# Nanobody mutations against a Sen15 domain protein

The target is a tRNA-splicing endonuclease subunit Sen15 domain-containing protein from Saccharomycetaceae.

Target sequence: MPIDGDAGSIVTLVRNNLAHYQLWADVVISDRTMAWRDQTLCLITGRPTQKLSHDDEDEIATEYVLPVEMSQYKGGYVTLECLDKVFDQLCPTTAKRLTLAIVNDDGTVAFYFVYKGLHKPKRN

Starting nanobody, numbered sequentially along the chain: QVQLVESGGGLVQAGGSLRLSCAASGRTFSLNSMGWFRRAPGKEREFVATIFLGIGIPLYTDSVKGRFTISRDHAKNTVSLQMNSLRPEDTAVYYCAALRADGIRFYDDDYSYWGQGTRVTVSA

Modelled complex:
Amino acid sequence: MPIDGDAGSIVTLVRNNLAHYQLWADVVISDRTMAWRDQTLCLITGRPTQKLSHDDEDEIATEYVLPVEMSQYKGGYVTLECLDKVFDQLCPTTAKRLTLAIVNDDGTVAFYFVYKGLHKPKRN
Amino acid sequence: QVQLVESGGGLVQAGGSLRLSCAASGRTFSLNSMGWFRRAPGKEREFVATIFLGIGIPLYTDSVKGRFTISRDHAKNTVSLQMNSLRPEDTAVYYCAALRADGIRFYDDDYSYWGQGTRVTVSA
Repeated sequence: MPIDGDAGSIVTLVRNNLAHYQLWADVVISDRTMAWRDQTLCLITGRPTQKLSHDDEDEIATEYVLPVEMSQYKGGYVTLECLDKVFDQLCPTTAKRLTLAIVNDDGTVAFYFVYKGLHKPKRN
Repeated sequence: QVQLVESGGGLVQAGGSLRLSCAASGRTFSLNSMGWFRRAPGKEREFVATIFLGIGIPLYTDSVKGRFTISRDHAKNTVSLQMNSLRPEDTAVYYCAALRADGIRFYDDDYSYWGQGTRVTVSA
């Protein structure tokens, strides 16, 4: 049966995917939330079992995961402004990226990095 | 080593539509994303939309969501921007940009390859 698209339902689905299929450690649905349009967003945090990118340091750091339905993503729900606010309000200032967890209607999850960027004014 | 050529710009009345295309040539096999930026008169260049070339995951700025659609073409080295419900505020030179780095990126400093731009003018 397809998932009905409830934002709370997809948060639980992704949390379970990370904890039980991906076997991440310390998987937690964060208490911090953010209003965006007509919904409330929160992140899932956890530590992968191995580095997620060839370019990552060998030590495993906490990752910040934003669950989103594929239908909402394709409809333009997640925009640049949305991601900027997620970084500002739901991530520590040291986070360099977050992970979008995009949930298909069959419950499968695809993961994509979103990088914060290094766009800073130069003062030299 | 990568060349980007935009087409499809022009003059259109408010409420109208235009379709921009960007063709990539050269060493294109390792490009990870292509996107569109624009520069309005007297303003800095700003992000409009990007698409991850692997599976076609888009990202938009808020001001264009629901009106603009970025897509990649079956020919695989062409990205299009369908612009509907155009407003005078959309008047700008539109630039195609591309990058090889993994992940979704939305700052112009992240993009390595740029086209020369195509002018879009939206009359009241």

All structures and binding changes here are computed predictions, not measurements.

## Round 1: R105Y

Arg105, in the binder's CDR3, rests against target Tyr115. Would the R105Y variant be predicted to bind better or worse than the starting design?

Result: Far worse. The variant cannot be placed reliably on the target, so its contacts are unknown. A rigid ring may be a poor substitute for arginine's long, flexible, charged side chain.

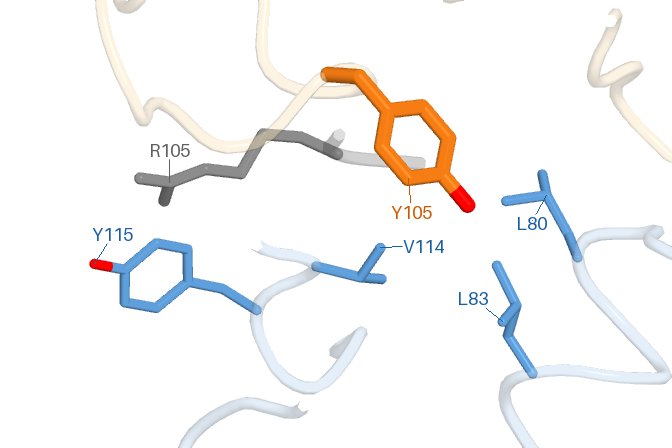
R105Y near target Val114 and Tyr115, with the old side chain gray, the new one orange and target residues blue. The close-ups each come from a single predicted structure, whose polar contacts are dashed; the text goes by what most predictions agree on, which may be fewer bonds.

## Round 2: P58L

Binder Pro58, in CDR2, touches target Tyr73 and makes a backbone hydrogen bond to it. Is P58L likely to gain or lose affinity?

Result: A large loss is predicted relative to the start. No dependable binding arrangement emerges, perhaps because proline's ring holds the backbone in position for that hydrogen bond.

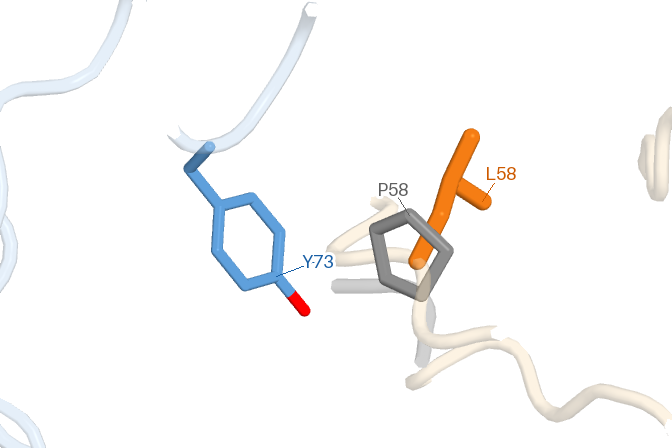
P58L beside target Tyr73.

## Round 3: P58A

The same binder proline, lying against target Tyr73, now becomes a small alanine. Is P58A expected to make a weaker binder?

Result: Yes, it is predicted to be weaker than the start, and its placement is again uncertain. Since both small and large replacements lose, proline's backbone constraint probably matters more than its size.

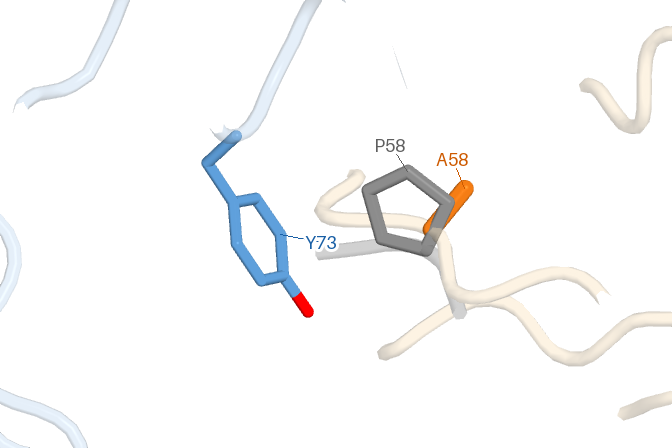
P58A beside target Tyr73.

## Round 4: D109E

Asp109, in the binder's CDR3, only grazes target His119. Does D109E help or harm predicted binding?

Result: Neither, really, and the start remains the best design so far. The longer glutamate reaches target Lys120, but this loop contact seems to add little.

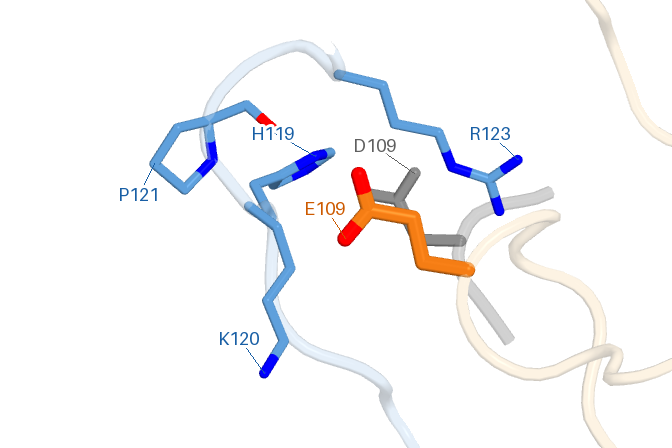
D109E with target His119, Lys120, Pro121 and Arg123.

## Round 5: F52L

Binder Phe52, in CDR2, has no consistent contact with the target. Does F52L weaken the modelled interaction?

Result: No, the interaction is predicted to tighten, and F52L is carried forward. Leu52 meets Tyr112 on a target strand, suggesting that the smaller, more flexible side chain settles where the phenyl ring cannot.

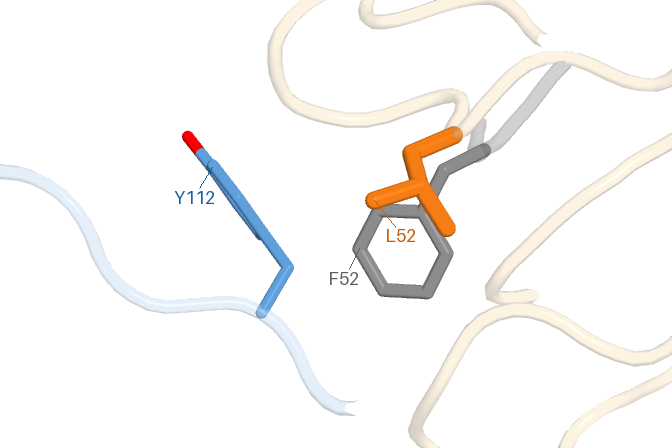
F52L next to target Tyr112.

## Round 6: L59V

Leu59, in the binder's CDR2, lies against target loop residues Val78 and Thr79 and helix residue Leu83. Would L59V be expected to bind better or worse than the best design so far?

Result: Worse, so leucine stays. Valine keeps only the Thr79 contact, and binder Tyr107 loses touch with target Lys120. Valine is probably too short to span this largely nonpolar patch.

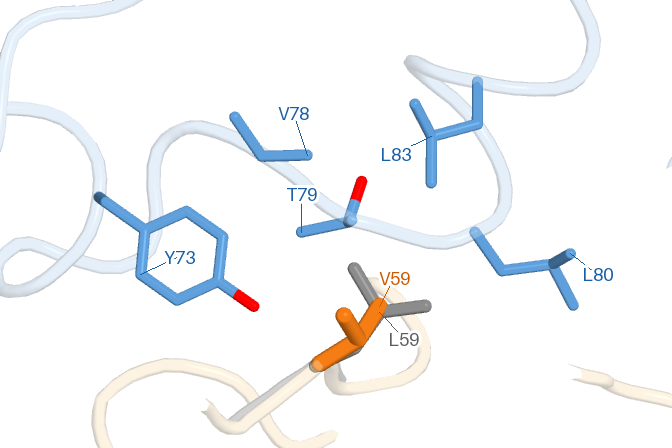
L59V among target Val78, Thr79, Leu80 and Leu83.

## Round 7: D109Y

In the best design so far, CDR3 residue Asp109 has no lasting target contact. Is D109Y likely to gain or lose affinity?

Result: Likely neither. Predicted affinity holds, and aspartate is retained. The tyrosine touches target Leu118 and His119 and hydrogen bonds to their backbone, while binder Tyr107 gains target Lys116. As with glutamate, added contact along this loop brings no clear benefit.

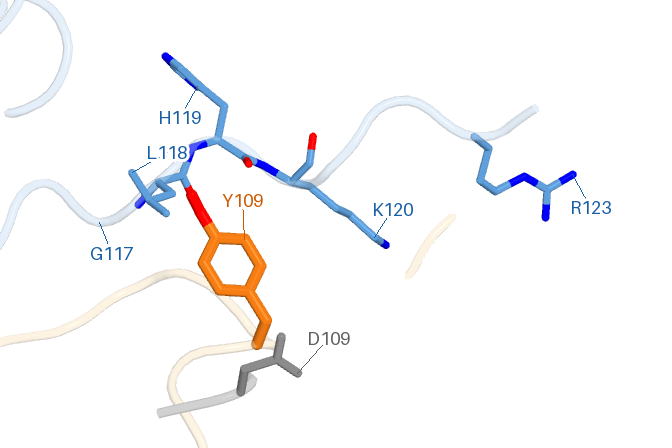
D109Y alongside target Leu118, His119 and Lys120.

## Round 8: L59T

Binder Leu59, which spans target Val78, Thr79 and Leu83, becomes a polar threonine. Is L59T predicted to make a weaker binder?

Result: Yes, weaker than the best design so far. Threonine trades those contacts for a hydrogen bond to target Tyr73. Binder Pro58 and Tyr107 also lose their packing against target Tyr73 and Lys120, respectively. The polar bond apparently cannot repay the lost nonpolar contact.

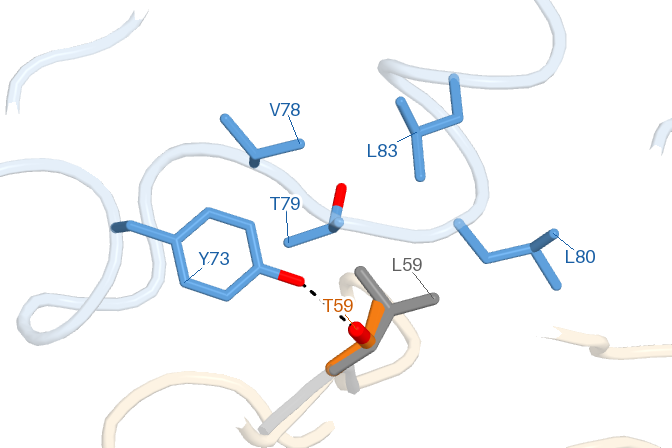
L59T with target Tyr73, Val78, Thr79 and Leu83.

## Round 9: I57L

Ile57, in the binder's CDR2, sits among target Met70, Tyr73, Ile102 and Tyr112. Does I57L help or harm predicted binding?

Result: It helps greatly, and joins F52L in the best design so far. Leucine keeps all those partners except Met70, while packing lapses between binder Pro58 and target Tyr73, and between binder Tyr107 and target Lys120. These contacts do not explain the gain. Moving the side chain's branch away from the backbone may give a more comfortable fit.

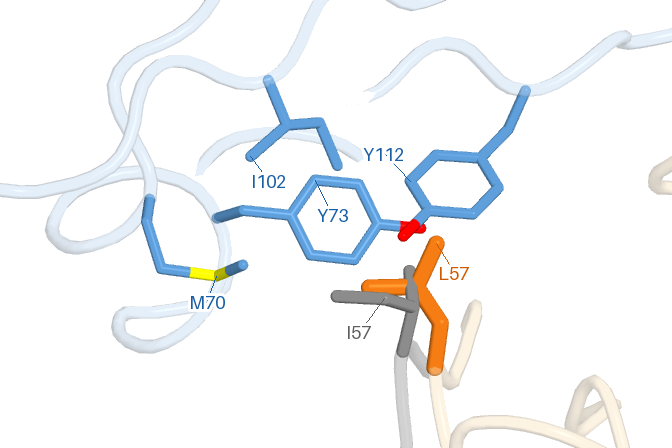
I57L among target Met70, Tyr73, Ile102 and Tyr112.

## Round 10: R105I

Binder Arg105, the CDR3 neighbor of target Tyr115, becomes a branched, nonpolar isoleucine. Does R105I weaken the modelled interaction?

Result: Yes, it falls far below the best design so far, with no trustworthy model of the complex. Neither tyrosine nor isoleucine can stand in for arginine, suggesting that its reach or charge matters.

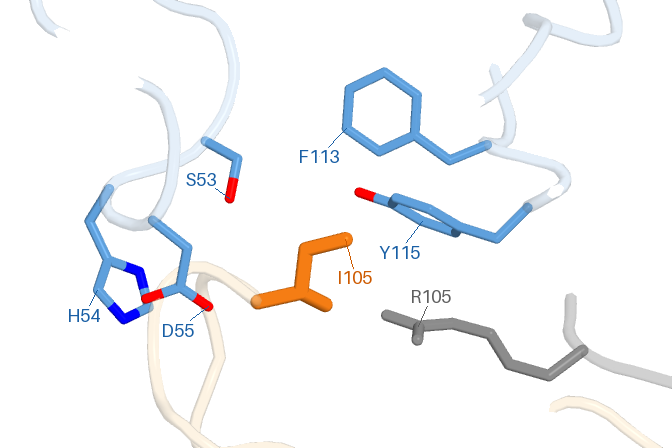
R105I laid onto the earlier design's pose, near target Asp55, Phe113 and Tyr115.

## Round 11: I55P

Binder Ile55, in CDR2, leans on target Tyr112. Would I55P be predicted to bind better or worse than the best design so far?

Result: Better, and the mutation is kept. Proline still touches Tyr112, and binder Tyr107 loses target Gly117, so the contacts offer no clear explanation. Proline may stiffen CDR2 in a shape suited to the target.

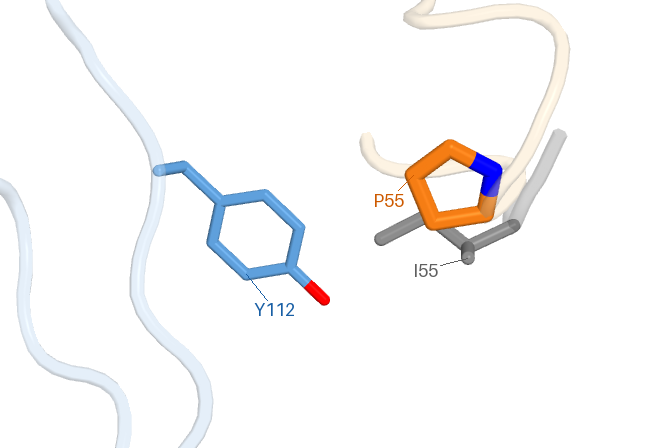
I55P next to target Tyr112.

## Round 12: D102K

Asp102, in the binder's CDR3, just brushes target Phe113 and Tyr115. Is the charge reversal D102K likely to gain or lose affinity?

Result: Probably neither. Predicted affinity is about that of the best design so far, which keeps aspartate. Lysine only skims Tyr115, so this position may be too peripheral for its charge to count.

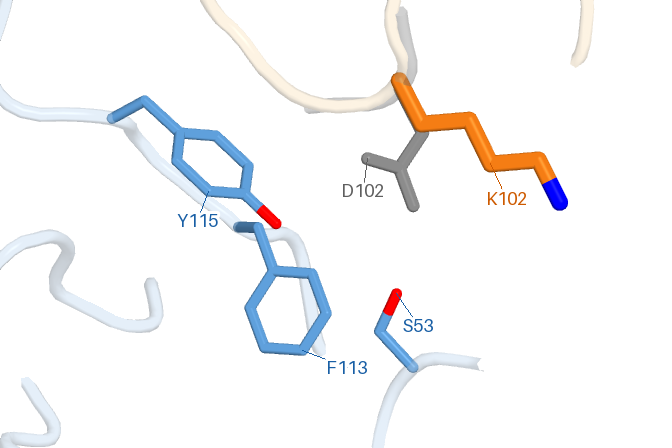
D102K near target Ser53, Phe113 and Tyr115.

## Round 13: L59F

Binder Leu59, in contact with target Val78, Thr79 and Leu83, becomes an aromatic phenylalanine. Is L59F expected to make a weaker binder?

Result: Yes, predicted binding drops below the best design so far. The ring keeps those partners and adds target Leu80, but nearby hydrogen bonds rearrange. Binder Thr61 and the backbone of binder Asp62 lose their bonds to target Glu81, and Asp62 bonds instead to the target backbone at Leu80 and Glu81. The extra bulk may displace this framework segment.

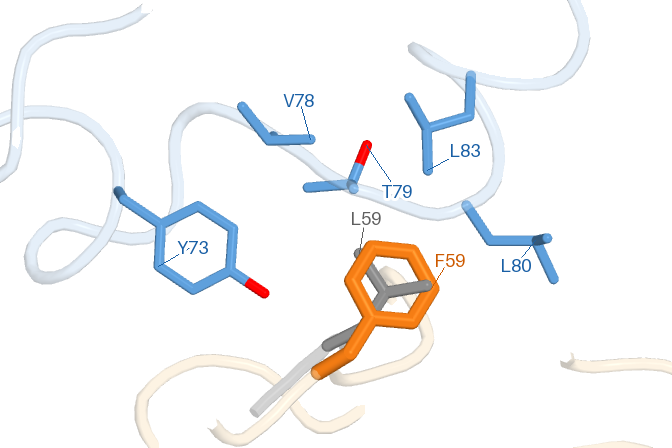
L59F among target Val78, Thr79, Leu80 and Leu83.

## Round 14: L57F

Leu57, in the binder's CDR2, nestles against target Tyr73, Ile102 and Tyr112. Does L57F help or harm predicted binding?

Result: It harms it greatly, so leucine stays. Phenylalanine keeps those contacts and reaches target Met70. Meanwhile, binder Phe106 loses target Leu83, and binder Tyr107 swaps target His119 for Gly117. The ring may overfill the site and shift CDR3 on the target.

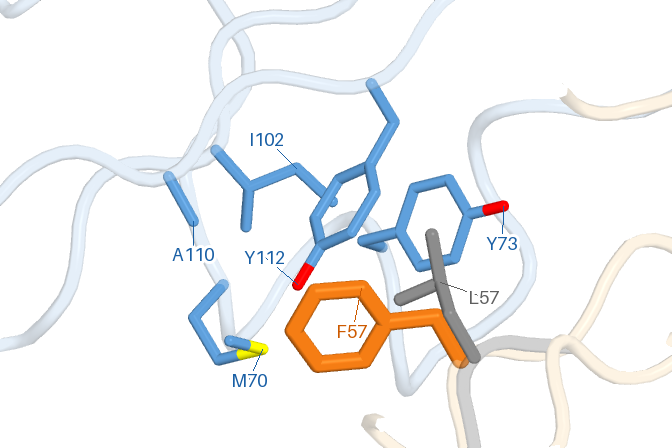
L57F with target Met70, Tyr73, Ile102, Ala110 and Tyr112.

## Round 15: L57K

Binder Leu57, still beside target Tyr73, Ile102 and Tyr112, becomes lysine. Does L57K weaken the modelled interaction?

Result: Yes, it is predicted to be far weaker than the best design so far, and no reliable placement emerges. Burying a charge among these largely nonpolar side chains is probably costly.

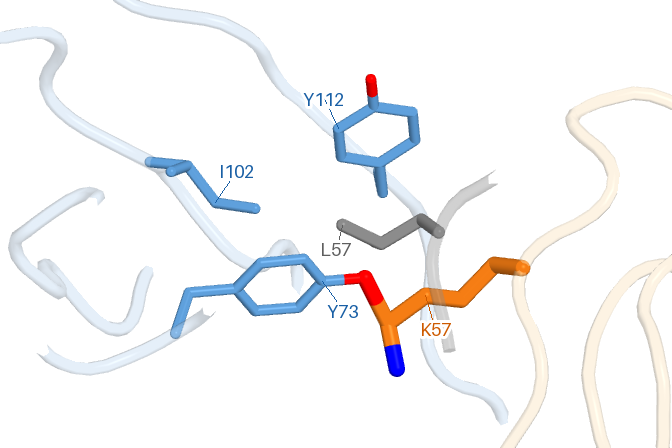
L57K near target Tyr73, Ile102 and Tyr112.

## What the target wants from a binder

The overall best design carries F52L/I55P/I57L. It is predicted to bind far better than the start, with a confidently modelled interface.

Final sequence: QVQLVESGGGLVQAGGSLRLSCAASGRTFSLNSMGWFRRAPGKEREFVATILLGPGLPLYTDSVKGRFTISRDHAKNTVSLQMNSLRPEDTAVYYCAALRADGIRFYDDDYSYWGQGTRVTVSA

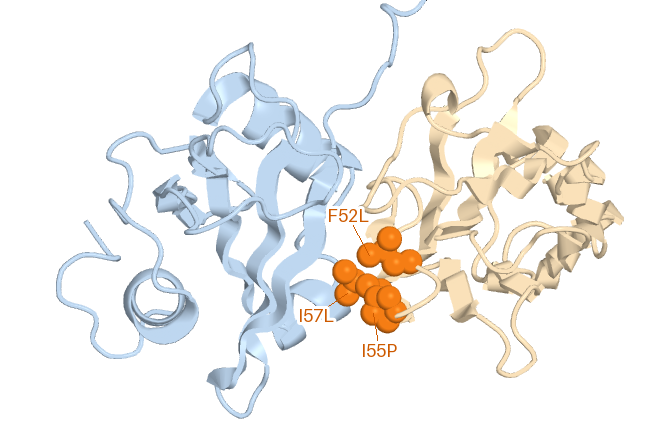
The final complex, with the target pale blue, the binder pale orange and the F52L/I55P/I57L side chains as orange spheres.

The predictions favor moderately sized nonpolar side chains in the binder's CDR2. Leu52 and Pro55 meet target Tyr112, Leu57 fits among target Tyr73, Ile102 and Tyr112, and Leu59 covers target Val78, Thr79 and Leu83. They also favor keeping binder Pro58 beside target Tyr73 and binder Arg105 against target Tyr115.

Other modelled contacts are untested by mutation. In CDR3, Ile104 pairs its backbone with target Phe113 and Tyr115, Phe106 touches target Leu80 and Leu83, and Tyr107 hydrogen bonds to target Asp84. In the framework, Phe47 and the Tyr60 backbone engage target Leu80, and Asp62 forms a salt bridge with target Arg37.

The predictions argue against an aromatic ring or lysine at binder position 57, shorter, polar or bulkier residues at 59, and replacing Pro58 or Arg105. The mutations tried at 102 and 109 make little difference. Overall, a well-fitting shape appears to count for more than additional contacts.